Interviewer: A phenylalanine sits in a loop of our target, a DddA-like double-stranded DNA deaminase toxin from Amycolatopsis, at a site rich in arginines. The binder is an antibody Fv, numbered sequentially along each chain.

Target: MEQARQRVGRATAAGSEARGEWVRSDGWSVRVTSGLGDEHHDAVVRFARSSRLPPAVTRLARHVEVKVAVAMREQGLRDETVVIDRQICGTRPFDQAQPFTCDKYLARFLPPGARLRVVQADGTVATYTGQDEGSE

Starting binder: VH: QVQLQESGPGLVAPSQSLSITCTVSGFSLTLYPVNWVRQPPGKGLEWLGMITVTGNTAYNSALKSRLSISKDNSKSQVFLKMNSLHTDDTARYYCARQLLGDFDYWGQGTTVTVSS VL: DIVLTQSPASLSASVGETVTITCRASGNIDYYLAWYQQKQGKSPQLLVYYASDLEDGVPSRFSGSGSGTQYSLKINSLQPDDFGSYYCQHSYDLSLTFGGGTKLEIK

Computed backbone of the complex, before any changes:
Amino acid sequence: MEQARQRVGRATAAGSEARGEWVRSDGWSVRVTSGLGDEHHDAVVRFARSSRLPPAVTRLARHVEVKVAVAMREQGLRDETVVIDRQICGTRPFDQAQPFTCDKYLARFLPPGARLRVVQADGTVATYTGQDEGSE
Amino acid sequence: QVQLQESGPGLVAPSQSLSITCTVSGFSLTLYPVNWVRQPPGKGLEWLGMITVTGNTAYNSALKSRLSISKDNSKSQVFLKMNSLHTDDTARYYCARQLLGDFDYWGQGTTVTVSS
Amino acid sequence: DIVLTQSPASLSASVGETVTITCRASGNIDYYLAWYQQKQGKSPQLLVYYASDLEDGVPSRFSGSGSGTQYSLKINSLQPDDFGSYYCQHSYDLSLTFGGGTKLEIK
Repeated sequence: MEQARQRVGRATAAGSEARGEWVRSDGWSVRVTSGLGDEHHDAVVRFARSSRLPPAVTRLARHVEVKVAVAMREQGLRDETVVIDRQICGTRPFDQAQPFTCDKYLARFLPPGARLRVVQADGTVATYTGQDEGSE
Repeated sequence: QVQLQESGPGLVAPSQSLSITCTVSGFSLTLYPVNWVRQPPGKGLEWLGMITVTGNTAYNSALKSRLSISKDNSKSQVFLKMNSLHTDDTARYYCARQLLGDFDYWGQGTTVTVSS
Repeated sequence: DIVLTQSPASLSASVGETVTITCRASGNIDYYLAWYQQKQGKSPQLLVYYASDLEDGVPSRFSGSGSGTQYSLKINSLQPDDFGSYYCQHSYDLSLTFGGGTKLEIK
């Protein structure tokens, strides 16, 4: 885990878009790009629209942790770890009034009951569990 | 289409009060904070204040005693009031939608001239 | 209040050059920084948010970087359409401030 954090930090310092590392449960580590223009981003946008999430939530599709959460749905994965170069968006105490944050929406992107551990830039781990999306 | 449009008085005398209305469409004031920003002629941008989705406000500390921001969610309107105007309050006044601290949509702005 | 200091205040560059504009914060703003472009007579437009994330529709020749108190906007392969003023803005707390601006003139 510490090696993955160091790799992500070096990539960000070098200006690389590979600002996350998915430390997969199958034993592989996969670089994950932040931003637009990749299939993970597009998959998040498709999921958000088909689930009728607020349009502003599609802005979260650029974030590594959200990309991994939707990829877990697509691959049937239930317990994964991702390392990111920053703190999760929306985790400051005064962000509580902000409605469209990764912190508030990760559980809605994850498969129901699945777990994603997000290792943040300061080394702390936040764990998210998928919730039911019973929206019509 | 997300739109914001400011409407204000144009010319105001010193010591009077300024009232500007921001009318929004394409989004709900219950989902996005709105900010006020001004720009004197030939100068930079100055943040004035904001109103949150729940109606709480925050203001530029240097101007706080003269500013009041309110909104009417059902009319899709945000209101700026500034008291005790000075000639250096002459500026173009903008309202802007906030998403996570960023101003992703701006109105065209309205010019207010404070002159005797 | 956190003060943002932009440099340079003005800059002239030729088409095709790469330019960098800096924004220094008087205290840590932890990536809560946005960049705006304002063309003469127009409203500001968001270019970059959260220090490095490009707004939709912004050309990839724009990039943002930085952390803590030091942030930069880089424009690769400068185009004639890029002239105008650039502003940084923080949202680290509820006392939002803008930088003083950088005027970019194309030769």

What kind of evidence do we have?

Designer: All structures and binding changes here are computed, not measured. Each design is compared with the baseline, the best so far.

Interviewer: How would you categorise heavy-chain Y32M?

Designer: Affinity-reducing, by prediction. This CDR-H1 tyrosine rests against target A56 and that loop phenylalanine, F100. With methionine the complex has no reliable placement, suggesting that a flexible chain substitutes poorly for a flat ring.

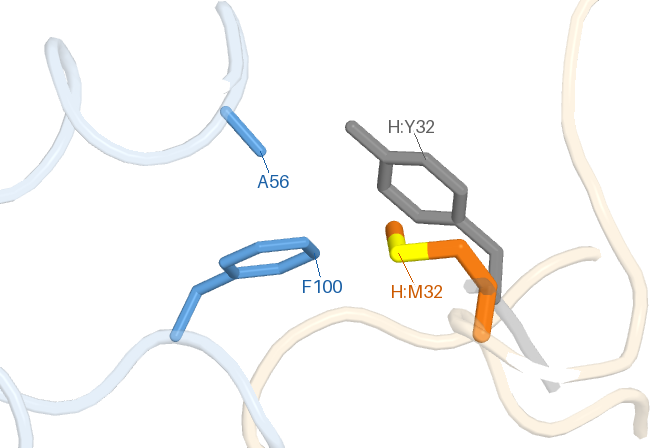
Heavy-chain Y32M beside target A56 and F100, with the old side chain gray, the new one orange and target residues blue. Each close-up shows one of several predicted models, with close polar atoms joined by dashes; the text follows the consensus of the predictions, so the two can differ.

Interviewer: How would light-chain Y92F change engagement?

Designer: Predicted engagement is essentially unchanged, so tyrosine stays. Both residues hydrogen-bond to target R92 through their CDR-L3 backbone, which needs no side-chain hydroxyl.

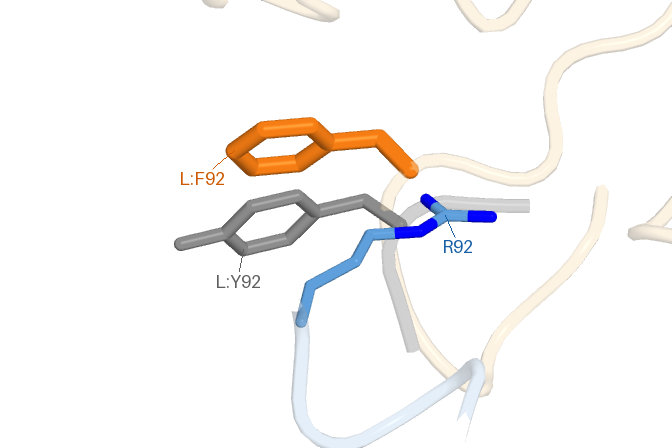
Light-chain Y92F beside target R92.

Interviewer: Does light-chain S52V raise binding?

Designer: It doesn't; predicted binding is flat. The CDR-L2 serine has no consistent partner, while valine reaches target R19. That contact apparently adds little, and we keep serine.

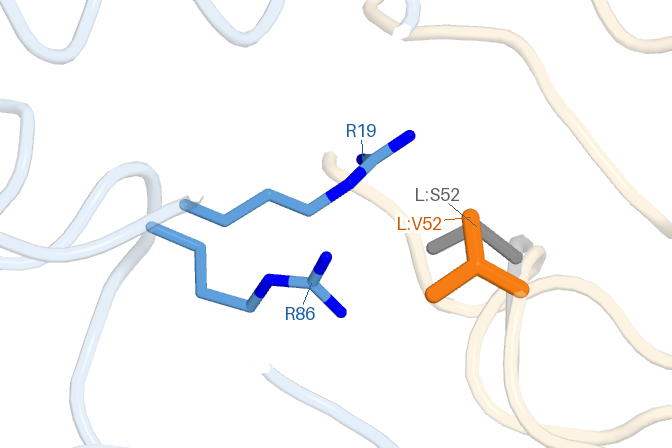
Light-chain S52V with target R19 and R86.

Interviewer: Will heavy-chain L31N and L100F, with light-chain D53S and S91R, bind worse?

Designer: Yes, far worse in the prediction. In the baseline, the two leucines meet target F100 and Q98 respectively, the aspartate lies against target R62, and the serine grazes target R92. The new complex is too uncertain to interpret, and no single mutation can take the blame.

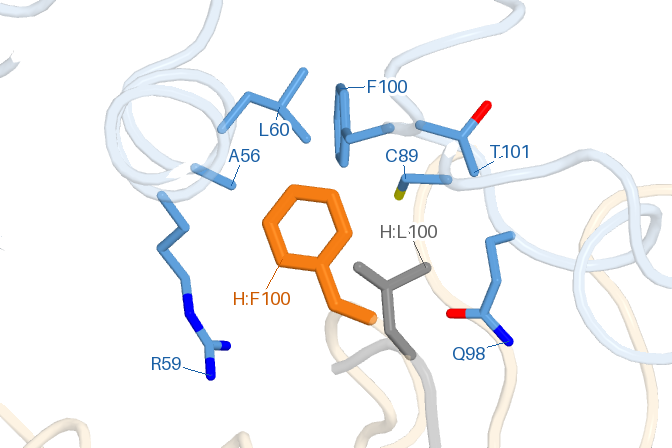
Heavy-chain L100F amid target residues including R59, Q98 and F100.

Interviewer: Up, down or flat after light-chain Y32R?

Designer: Predicted binding goes up, making this the baseline. The CDR-L1 tyrosine lies against target R92, and arginine keeps that contact despite bringing like charges together. Light-chain S91 also gains packing with target F94. The nearby target D95 may offset the repulsion, but that is an inference.

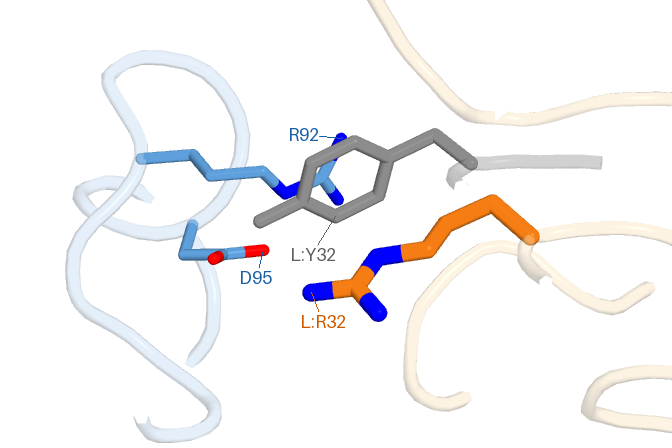
Light-chain Y32R with target R92 and D95.

Interviewer: Does heavy-chain T52Y with light-chain Y50G, D53Q and L94Y outperform the baseline?

Designer: No, it is predicted to underperform badly, with no dependable docking. In the baseline, the threonine meets target A97 and the leucine target F94. The tyrosine covers target R62, H63 and R86, hydrogen-bonding to the last, while the aspartate now forms a salt bridge with target R62. Losing a ring and a charge could both hurt, but their effects are inseparable here.

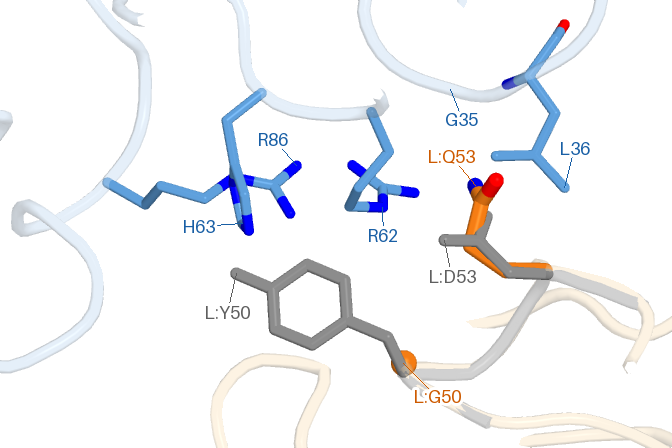
Light-chain D53Q and Y50G, laid onto the earlier design's pose, near target R62, H63 and R86.

Interviewer: Which category fits light-chain D53S alone?

Designer: Strongly affinity-reducing, as modelled. The CDR-L2 aspartate touches target L36 and pairs with target R62; serine leaves the binding arrangement unresolved. Being shorter and neutral, it cannot make that salt bridge, a plausible reason for the drop.

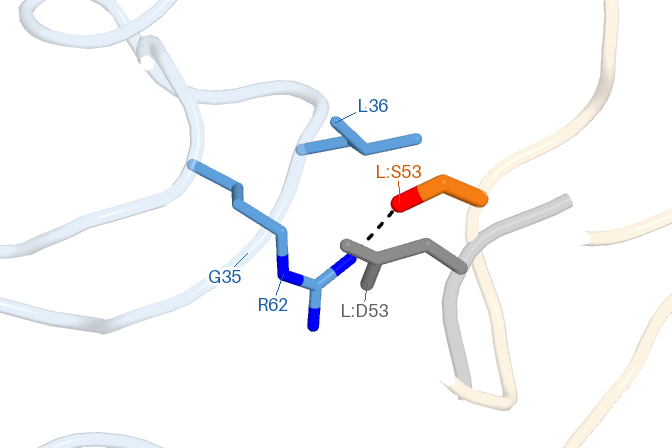
Light-chain D53S with target G35, L36 and R62.

Interviewer: What happens to engagement with heavy-chain L100W and G101D plus light-chain R32N and S91I?

Designer: Predicted engagement weakens sharply. The baseline's leucine backbone bonds to target Q98, and the glycine skims target F94 and Q98. The arginine and serine both contact target R92, with serine also against target F94. Three positions grow, so crowding is possible, but there is no trustworthy structure to check.

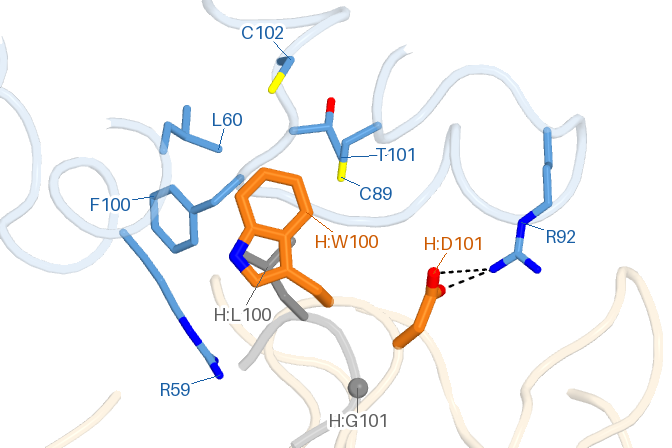
Heavy-chain L100W and G101D amid target residues including R59, R92 and F100.

Interviewer: Does heavy-chain Y32Q raise binding?

Designer: No, it greatly lowers predicted binding. Tyrosine's packing against target A56 and F100 gives way to an uncertain complex. Both methionine and polar glutamine fall short here, which points to a preference for the aromatic ring.

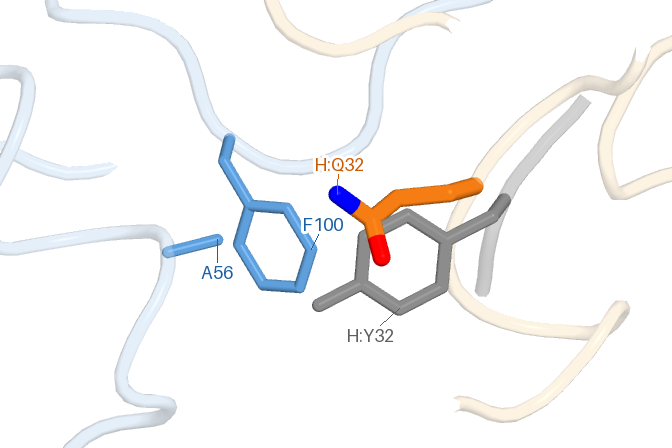
Heavy-chain Y32Q beside target A56 and F100.

Interviewer: Is heavy-chain D102E with light-chain Y49H, S91D and L96F going to bind worse?

Designer: Yes, much worse by prediction, and without a credible placement. The baseline holds target R59 with a salt bridge from the aspartate and packing from the tyrosine. The serine and, faintly, the leucine touch target F94. Glutamate preserves the charge with a longer reach, but this combination cannot tell us whether that is tolerated.

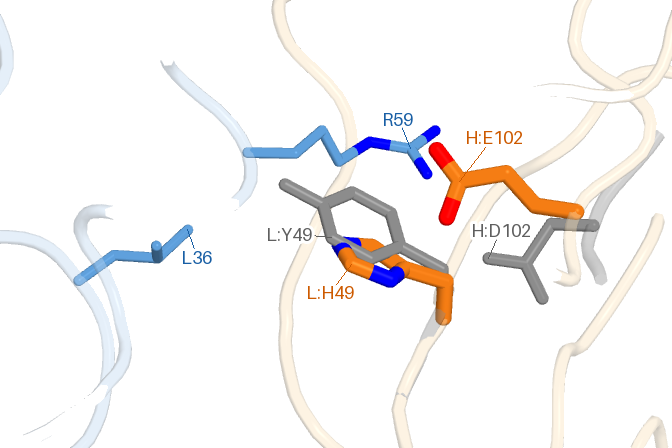
Light-chain Y49H and heavy-chain D102E, laid onto the earlier design's pose, with target L36 and R59.

Interviewer: Up, down or flat for heavy-chain P33Y with light-chain Y92W, D93N and L94G?

Designer: Up in the prediction, and all four carry forward. In CDR-H1, proline hardly reaches target Q98, whereas tyrosine lies against target A97 and Q98 and hydrogen-bonds to the latter's backbone. In CDR-L3, tryptophan trades a backbone bond to target R92 for packing against target R92 and F94. Asparagine sits closer against target F94 than aspartate does, while glycine gives up most of leucine's contact there. Light-chain D30 also gains a salt bridge to target R92. Larger rings plausibly cover these loops better, though the credit belongs to the set.

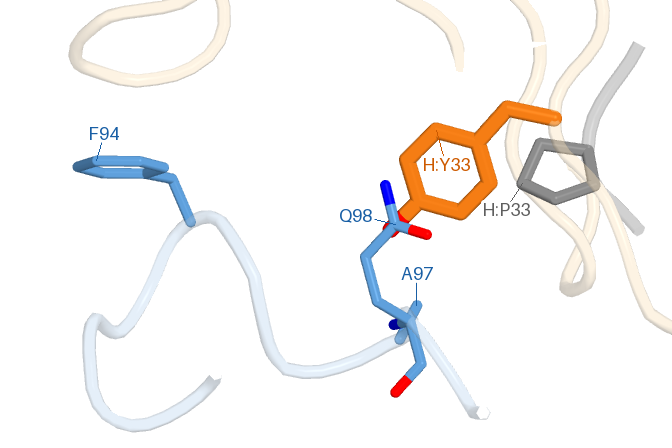
Heavy-chain P33Y with target F94, A97 and Q98.

Interviewer: Does light-chain D53I outperform this baseline?

Designer: No, it is predicted to underperform. Both side chains lie against target R62, and heavy-chain contacts with target F94 grow. However, light-chain W92 loses target F94, and heavy-chain L99 loses its backbone bond to target R59. Together with the serine result, this suggests a negative charge suits the spot, even though this baseline shows no salt bridge there.

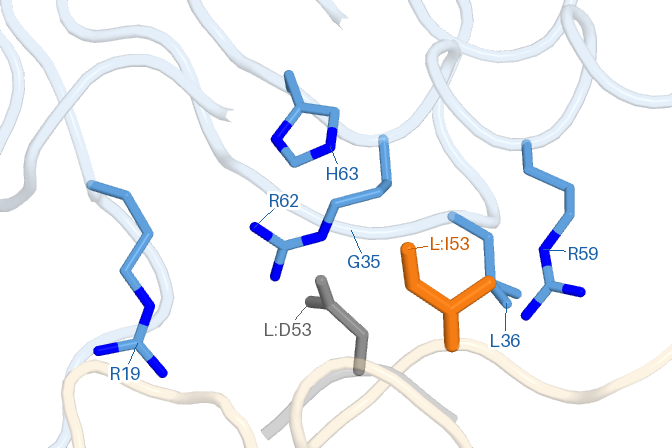
Light-chain D53I amid target residues including L36, R59 and R62.

Interviewer: How would you categorise light-chain D30H, Y49H, E55L and S91T together?

Designer: Severely affinity-reducing, as computed, with no clear bound arrangement. The aspartate and glutamate form salt bridges to target R92 and R59 respectively, the tyrosine contacts target R59 and R62, and the serine brushes target F94. Removing two acids facing arginines is a likely cost, though neither is tested alone.

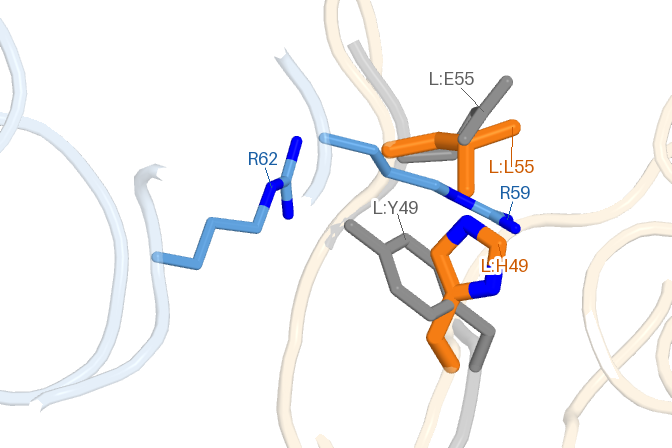
Light-chain Y49H and E55L, laid onto the earlier design's pose, with target R59 and R62.

Interviewer: How does light-chain Y49V change engagement?

Designer: It weakens predicted engagement. This framework tyrosine spans target R59 and R62 and hydrogen-bonds to the latter; valine keeps only the packing on target R62. Heavy-chain contacts also shift, with new ones to target P99 and F94 but lost bonds to target R59 and Q98. Valine seems too short to serve both arginines.

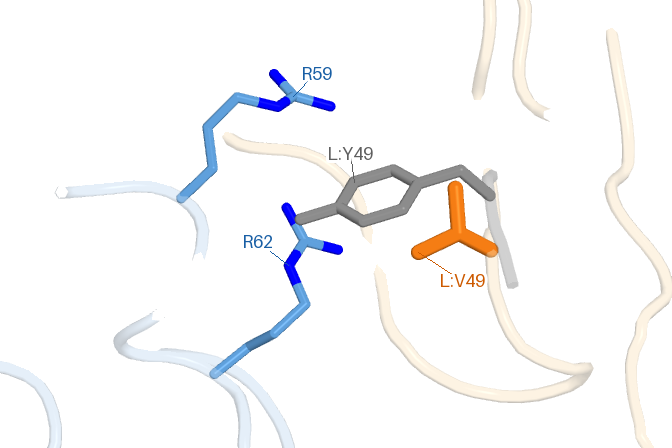
Light-chain Y49V beside target R59 and R62.

Interviewer: Does light-chain Y50D raise binding?

Designer: It does in the prediction, and becomes the baseline. The CDR-L2 tyrosine at this stage rests on target H63, while aspartate only grazes target R86. Heavy-chain L100 regains a backbone bond to target Q98, but heavy-chain Y33 and Q98 lose their bonds to it, and heavy-chain Y32 leaves target A56. The contacts don't explain the gain, though another acid may suit this positive surface.

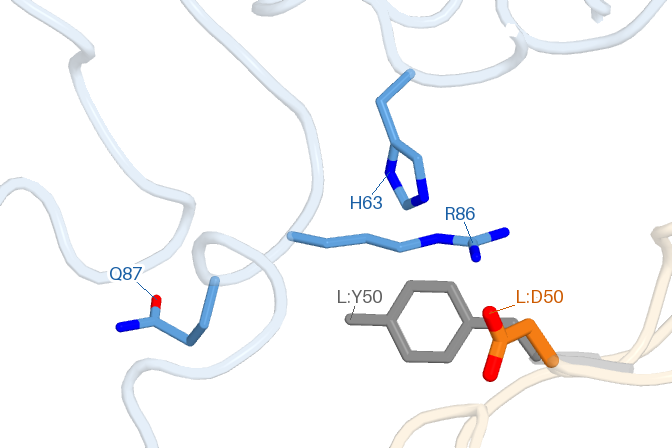
Light-chain Y50D with target H63, R86 and Q87.

Interviewer: Will heavy-chain L31I, Y33T and D102W, with light-chain L54T, bind worse?

Designer: Yes, far worse as modelled, and the placement is unreliable. In the baseline, heavy-chain L31 meets target F100, the tyrosine covers target A97 and Q98, and the aspartate pairs with target R59. The backbone of light-chain L54 bonds to target R62. The lost ring and charge are suspects, but neither is isolated.

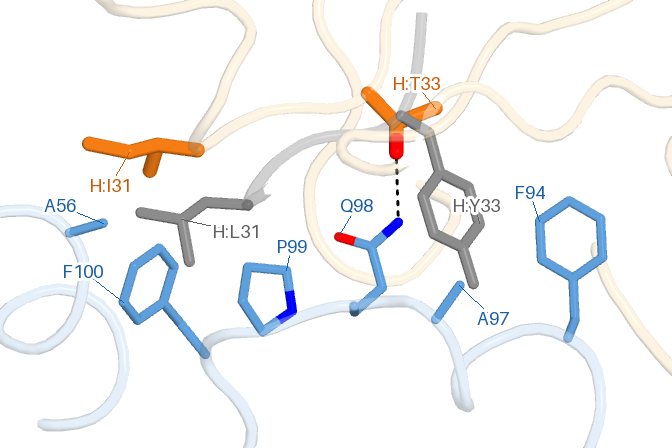
Heavy-chain Y33T and L31I amid target residues including A97, Q98 and F100.

Interviewer: Which design is best overall?

Designer: The one carrying heavy-chain P33Y and light-chain Y32R, Y50D, Y92W, D93N and L94G. It is predicted to bind far better than the start, with a confidently modelled interface.

Final binder: VH: QVQLQESGPGLVAPSQSLSITCTVSGFSLTLYYVNWVRQPPGKGLEWLGMITVTGNTAYNSALKSRLSISKDNSKSQVFLKMNSLHTDDTARYYCARQLLGDFDYWGQGTTVTVSS VL: DIVLTQSPASLSASVGETVTITCRASGNIDYRLAWYQQKQGKSPQLLVYDASDLEDGVPSRFSGSGSGTQYSLKINSLQPDDFGSYYCQHSWNGSLTFGGGTKLEIK

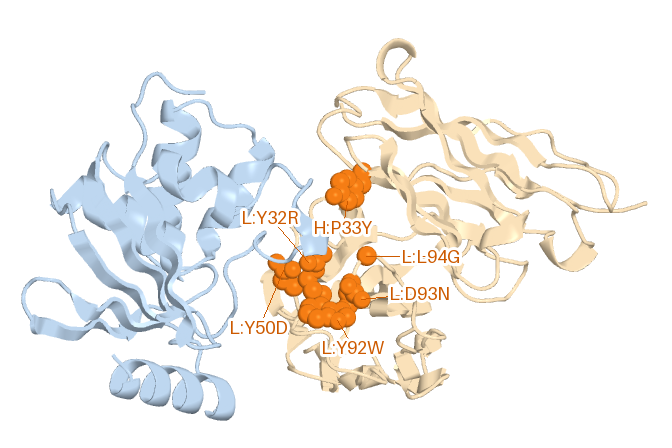
The final complex, with the target pale blue, the binder pale orange and side chains that differ from the start as orange spheres.

Interviewer: What does this target want from a binder?

Designer: The predictions favor acids and rings around its arginines. Heavy-chain D102 and light-chain E55 pair with target R59, light-chain D53 faces target R62, and light-chain Y49 spans both. Light-chain D30 pairs with target R92, and aspartate is preferred to tyrosine at light-chain position 50. A positive charge also has a place: light-chain R32 ends up in a salt bridge with target D95.

The target's loop residues take aromatic and hydrophobic cover: heavy-chain L31, Y32 and L99 on target F100, heavy-chain Y33 on target A97 and Q98, and light-chain W92 on target R92 and F94. The clearest things to avoid are replacing the rings at heavy-chain Y32 or light-chain Y49 with non-aromatic side chains, and removing the charge of light-chain D53.